Side-chain replacements in a nanobody against RPABC2

The target is RPABC2, a subunit shared by RNA polymerases I, II and III. The site is a loop running into a helix, together with a nearby strand and the end of the chain.

Target sequence: GEDDDDGGNDVDFGDCNDDEKDLFQVLTPLKEQQPNKERITTPFLTKYERARVLGTRALQISMCAPVMVQLEGQTDPLLIAFKELKAGKIPMIVRRHLPDGTFEDWGIDELIVTE

Starting nanobody: QVQLVETGGGLVQPGGSLRLSCTASGFTLSDYSSNWVRQAPGKGLEWLSGISGIGGIIYYADSVKGRFTISRDNAKNTLYLQMNSLQPDDTAVYFCAREADMEGDSPYGYWGQGTQVTVSS

In silico complex, binder last:
Amino acid sequence: GEDDDDGGNDVDFGDCNDDEKDLFQVLTPLKEQQPNKERITTPFLTKYERARVLGTRALQISMCAPVMVQLEGQTDPLLIAFKELKAGKIPMIVRRHLPDGTFEDWGIDELIVTE
Amino acid sequence: QVQLVETGGGLVQPGGSLRLSCTASGFTLSDYSSNWVRQAPGKGLEWLSGISGIGGIIYYADSVKGRFTISRDNAKNTLYLQMNSLQPDDTAVYFCAREADMEGDSPYGYWGQGTQVTVSS
């Protein structure tokens, strides 16, 4: 089908094709697996989350995903991902699993980035 | 090895104040965000306040804003929580927690053993 129809997801053939959505994606949960509406964890993007987000986004960019910021001469996917992160423009969701078996979903634009 | 040790809990009357301390070893507090989290009886963990590593940026949950004050003494590698105007609903075990930097423990990677705060008349 039309690979671009995956709506901002990574869909191109070859080096630009995104074959997996493995990091911070809510796919097809049924009603019994909905994220918590009241979020009780830290609003800070953690170092682990930051590393995973930047690594995954850099990979997507290296595979020709649309970039959400002006490049201004930048070609390094990691530096581009970092620029996107600071601008709050990374279109990803972080899922945090709690000890009681429930989970929270946080958009990157909802988390506080201090680094 | 990373350790966090909370102290300063106890029994206090409603309207009272307590100051909790969390002494860190095995890492530098200013390199990570640090958080105060509590667990009331029969309830899950609740984030209360945090301070970022770089910049020392502070945030509070709405439930404690204006009553609790987080601070950090980098020379002592110690995190503090000043709790004022305590009410019975603040009764809980209070933990300090460092942000996760490894898979499997998001969002918190390390915890103290907790200190009990009981607010009762």

All structures and binding outcomes here are computed, not measured in a laboratory. Numbering runs sequentially along each chain and follows no antibody scheme. Each trial is compared with the reference, the best design so far, beginning with the starting nanobody.

1. The binder's Asp101, in CDR3, rests against target Lys47. How would binding shift with Asp101Gly? It is predicted to weaken greatly. No reliable bound arrangement emerges. Glycine may both remove an attraction to the positive lysine and make the loop too flexible.

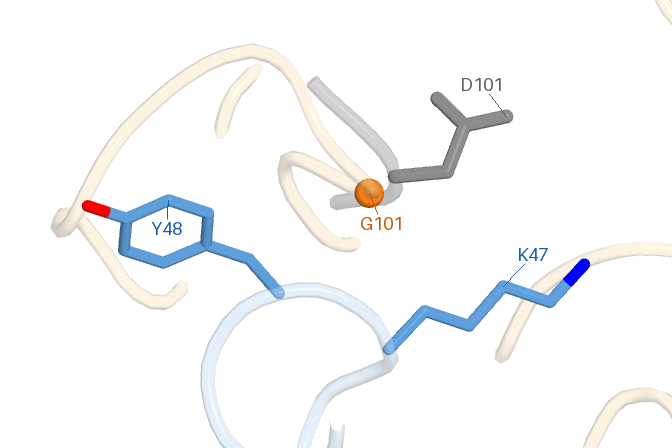
Asp101Gly beside target Lys47 and Tyr48, with the old side chain in gray, the new residue in orange and the target's residues in blue. Here and below, any dashes link polar atoms that lie close in one sampled model; only those that persist from model to model count as bonds in the text.

2. Binder Tyr108, in CDR3, lies against target Thr42 and hydrogen-bonds to its backbone. Does Tyr108Arg improve on the reference? No, predicted binding declines sharply. The nanobody's placement becomes uncertain, suggesting that a flexible, charged chain cannot stand in for the ring and its hydroxyl.

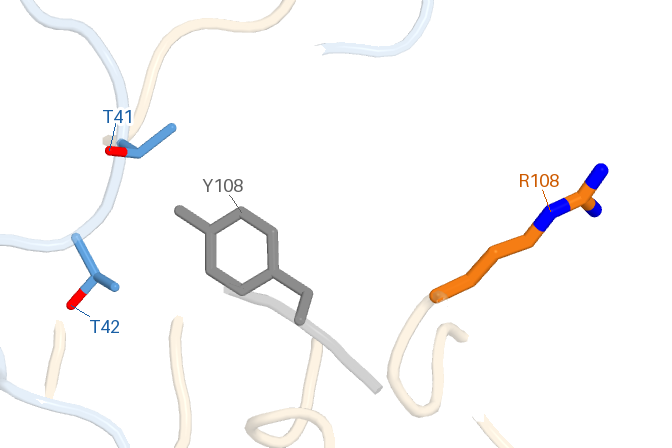
Tyr108Arg laid onto the earlier design's pose, near target Thr41 and Thr42.

3. Binder Glu103, in CDR3, contacts target Tyr48. Is Glu103Val worth making? Probably not; binding is predicted to fall steeply. There is no dependable complex to inspect, but valine branches close to the backbone and may disfavor the shape this loop needs.

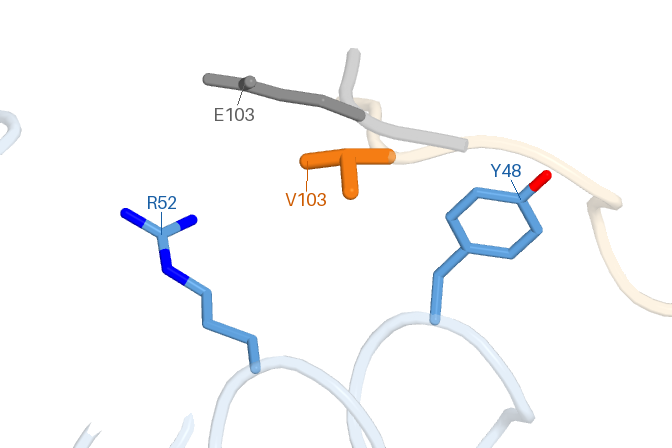
Glu103Val with target Tyr48 and Arg52.

4. Binder Ile57, in CDR2, only grazes target Phe44 and Thr114. Is Ile57Tyr a gain or a loss? Seemingly neither, by prediction. The tyrosine settles against Thr114, and binder Tyr108 picks up target Thr41, yet these added contacts bring no evident benefit. Ile57 stays.

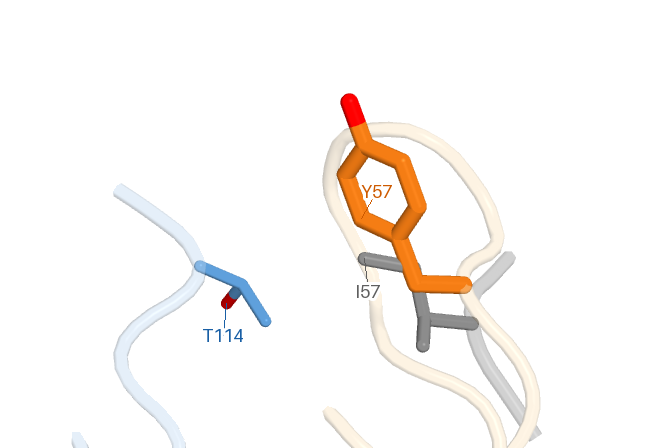
Ile57Tyr beside target Thr114.

5. Binder Ser33, in CDR1, sits against target Phe44. Is the Ser33Ile variant a stronger binder? Yes, it is predicted to be stronger, and it becomes the reference. Isoleucine meets the same ring, while binder Ser52 loses its contact there. A larger nonpolar side chain probably suits phenylalanine better than a small hydroxyl does.

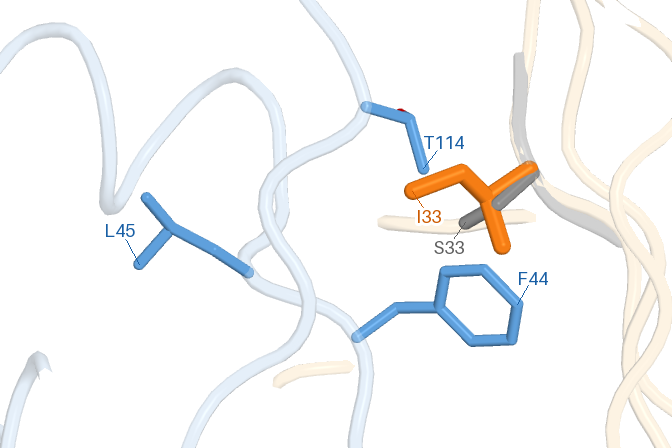
Ser33Ile with target Phe44, Leu45 and Thr114.

6. Binder Glu103 still leans on target Tyr48. How would binding shift with Glu103Asp? No shift is expected, and the replacement is set aside. Aspartate keeps both the charge and the contact, so glutamate's extra reach appears unnecessary.

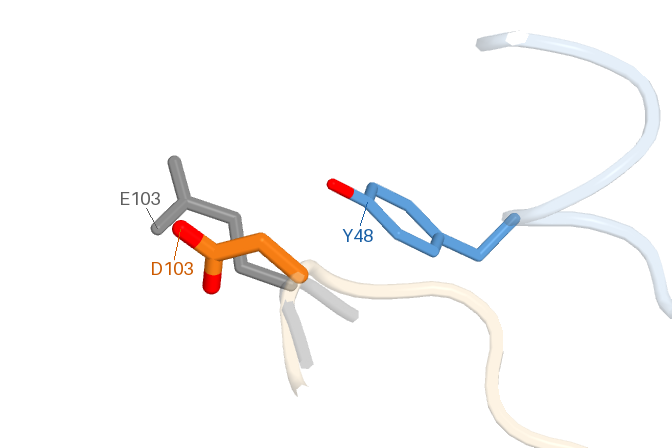
Glu103Asp beside target Tyr48.

7. Binder Gly50, at the start of CDR2, makes only faint contact with target Phe44. Does Gly50Pro improve binding? No, computed binding drops far below the reference. The variant has no trustworthy docked position. Proline adds bulk and removes a backbone hydrogen-bond donor, which may distort this part of the nanobody.

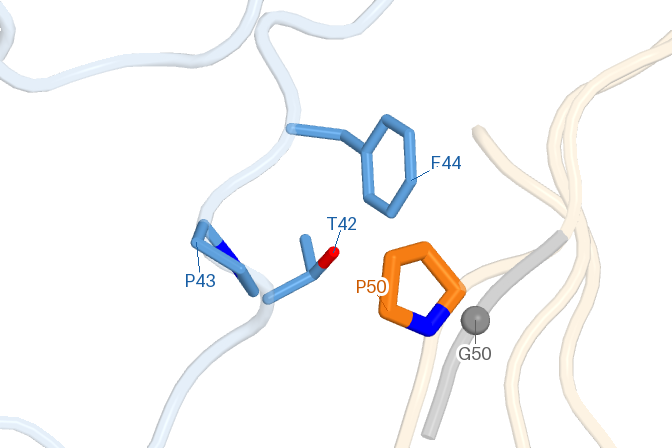
Gly50Pro laid onto the earlier design's pose, near target Thr42, Pro43 and Phe44.

8. Binder Glu103 offers target Tyr48 a flexible, acidic side chain. Is Glu103Pro worth making? Probably, yes. A gain is predicted, and the replacement joins Ile33 in the reference. Proline keeps the Tyr48 contact. Its ring may hold the loop in a bend that glutamate and aspartate tolerate but valine resists.

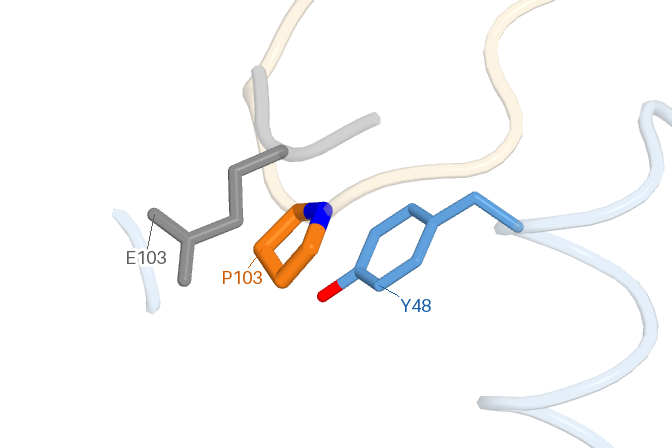
Glu103Pro beside target Tyr48.

9. Binder Asp101 lies alongside target Lys47. Is Asp101Met a gain or a loss? The prediction is a large loss. Methionine still touches Lys47, but binder Tyr32 no longer does, and the backbone hydrogen bond between binder Ala100 and target Tyr48 disappears. The short, charged aspartate seems to organize its neighbors in a way that a long nonpolar chain cannot.

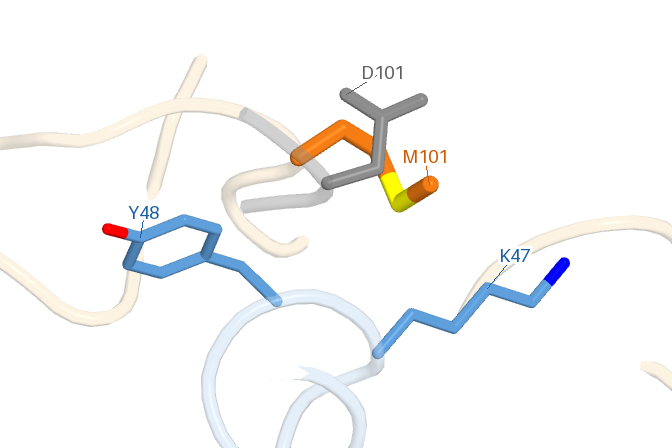
Asp101Met with target Lys47 and Tyr48.

10. Binder Asn35, in CDR1, hydrogen-bonds to target Thr42. Is the Asn35Val variant a stronger binder? No, it is modelled as weaker. Valine hardly reaches Thr42, and binder Pro107 also loses its contact with that threonine. The likely cost is the hydrogen bond, which valine's side chain cannot make.

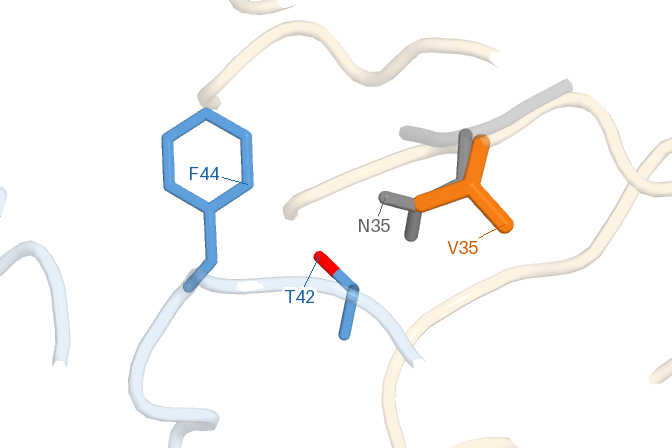
Asn35Val with target Thr42 and Phe44.

11. Binder Asp101 contacts target Lys47 in a reference that now carries Ile33 and Pro103. How would binding shift with Asp101Gly in this setting? It is expected to weaken greatly. Glycine makes no lasting target contact, and binder Ala100 loses its backbone bond to target Tyr48. Methionine breaks the same bond, which supports the idea that aspartate helps position the loop.

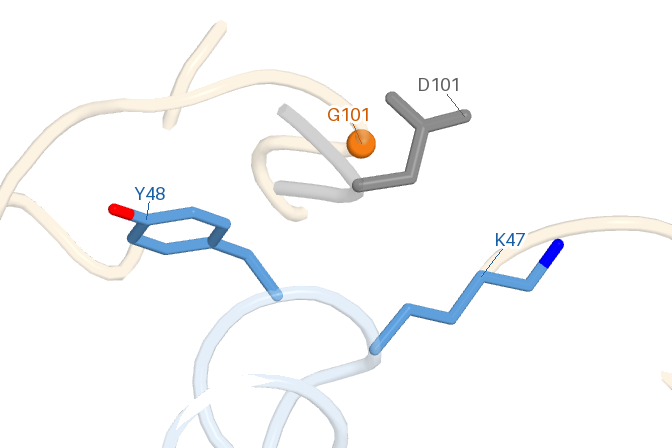
Asp101Gly with target Lys47 and Tyr48.

12. Binder Gly104, in CDR3, just brushes target Tyr48. Does Gly104Ser improve on the reference? Yes, predicted binding improves, and serine is carried forward. It touches Tyr48 as lightly as glycine does, so the contacts do not explain the gain. Reduced backbone flexibility is one possibility.

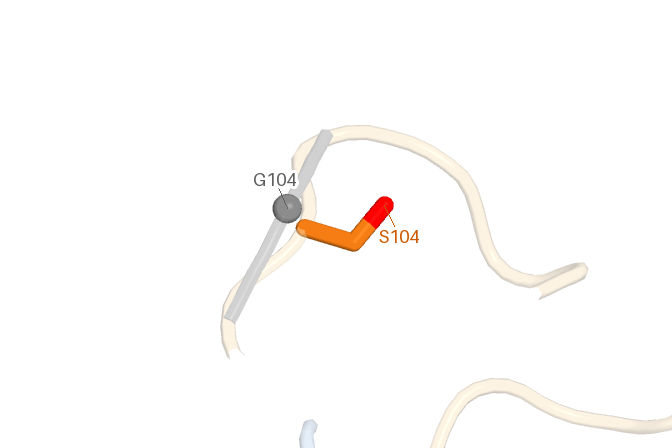
Gly104Ser, with no target residue near enough to draw.

13. Binder Asp31, in CDR1, hydrogen-bonds through its backbone to target Lys47. Is Asp31Trp worth making? Not for binding; no change is expected, and Asp31 stays. Tryptophan keeps the bond, and because the main chain supplies it, the side chain probably matters little.

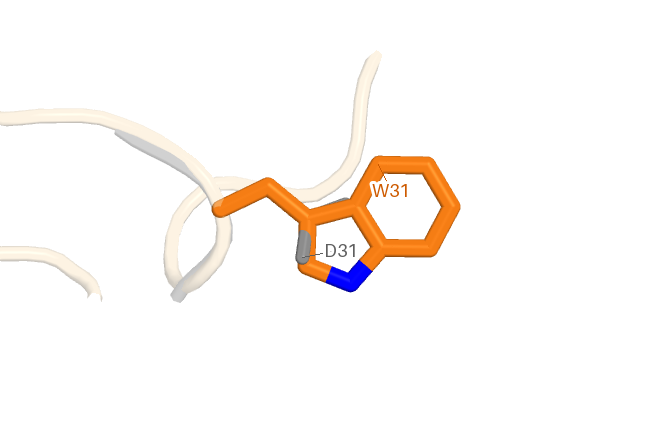
Asp31Trp, with no target residue near enough to draw.

14. Binder Ile33 presses against target Phe44. Is Ile33Val a gain or a loss? Seemingly a loss, according to the prediction. Valine still meets the ring but is one carbon smaller. With serine also ranking below isoleucine, the amount of nonpolar surface offered to Phe44 appears to matter.

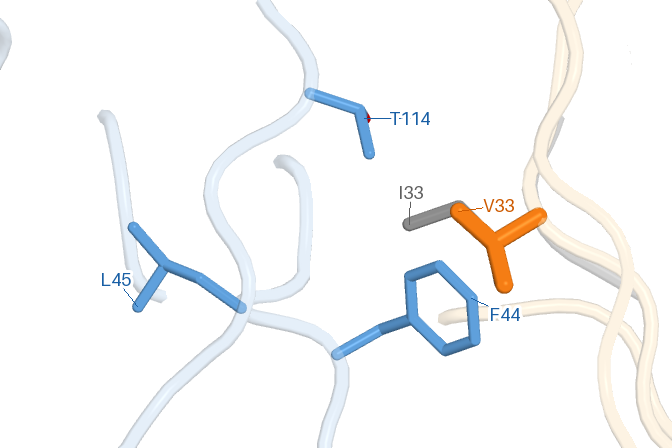
Ile33Val with target Phe44, Leu45 and Thr114.

15. Binder Ala100, in CDR3, shares a backbone-to-backbone hydrogen bond with target Tyr48. Is the Ala100Gln variant a stronger binder? No, it is predicted to bind about as well, so alanine stays. The bond survives, and binder Asp105 gains a hydrogen bond to target His97 without evident benefit. Position 100 probably contributes mainly through its backbone.

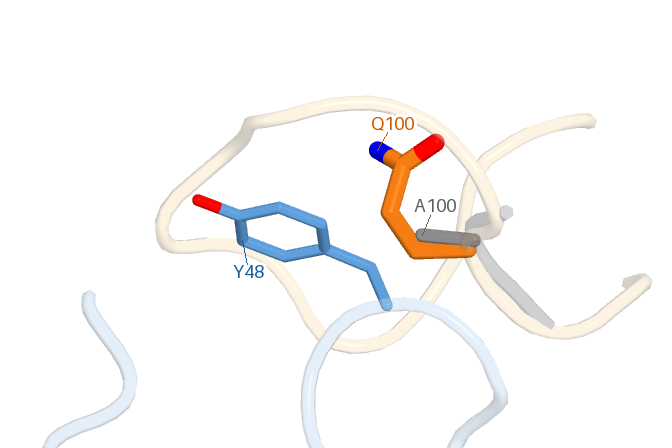
Ala100Gln beside target Tyr48.

16. Binder Tyr32, in CDR1, rests on target Lys47. How would binding shift with Tyr32Asn? It is predicted to weaken, leaving the reference unchanged. Asparagine hydrogen-bonds to Lys47, and binder Ile54 gains contact with target Glu115. A broad ring against the lysine is apparently worth more than a polar link that must compete with water.

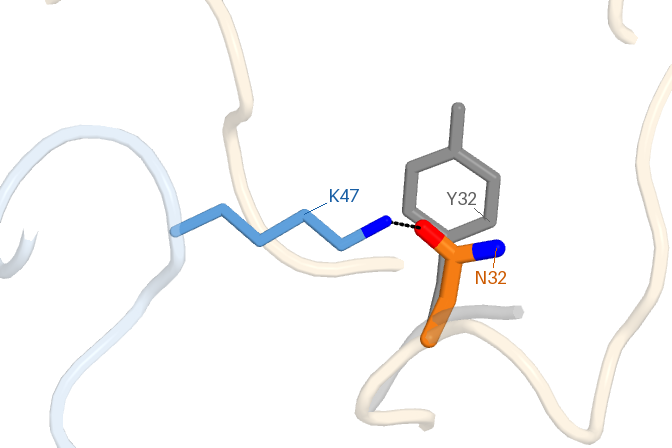
Tyr32Asn beside target Lys47.

The best design overall is Ser33Ile + Glu103Pro + Gly104Ser. It is predicted to bind far better than the start, and its interface is modelled with confidence.

Final sequence: QVQLVETGGGLVQPGGSLRLSCTASGFTLSDYISNWVRQAPGKGLEWLSGISGIGGIIYYADSVKGRFTISRDNAKNTLYLQMNSLQPDDTAVYFCAREADMPSDSPYGYWGQGTQVTVSS

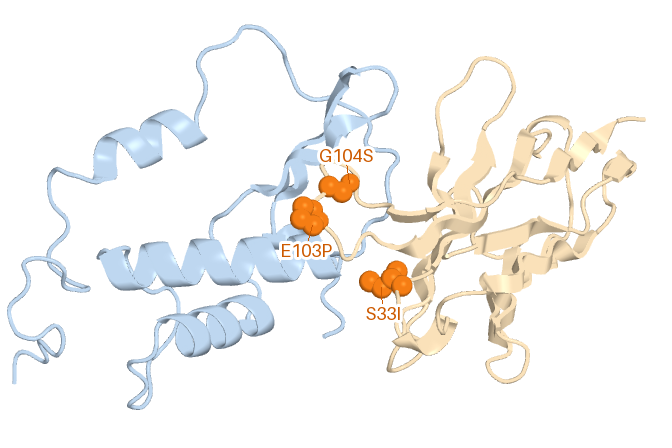
The whole final complex, with the target in pale blue, the binder in pale orange and the side chains that differ from the start as orange spheres.

Along the target's loop, the predictions favor nonpolar cover for Phe44 and hydrogen bonds for Thr42. That means isoleucine at binder position 33, asparagine at 35 and tyrosine at 108. Binder Trp47, Tyr59 and Pro107 also line this loop, while Glu99 contacts target Thr46 and Lys47 and Asp105 pairs with the backbone of target His97, though no trial tests those five positions.

At the target's helix, Lys47 is best served by an aromatic ring at binder position 32 and aspartate at 101. Near target Tyr48, the predictions favor proline at binder position 103 and serine at 104, plausibly because they steady CDR3. Binder positions 31 and 100, which bond through their backbones, each accept a larger side chain without predicted gain, as does 57. The replacements to avoid are glycine or methionine at 101, valine at 35 or 103, a smaller side chain at 33, proline at 50, asparagine at 32 and arginine at 108.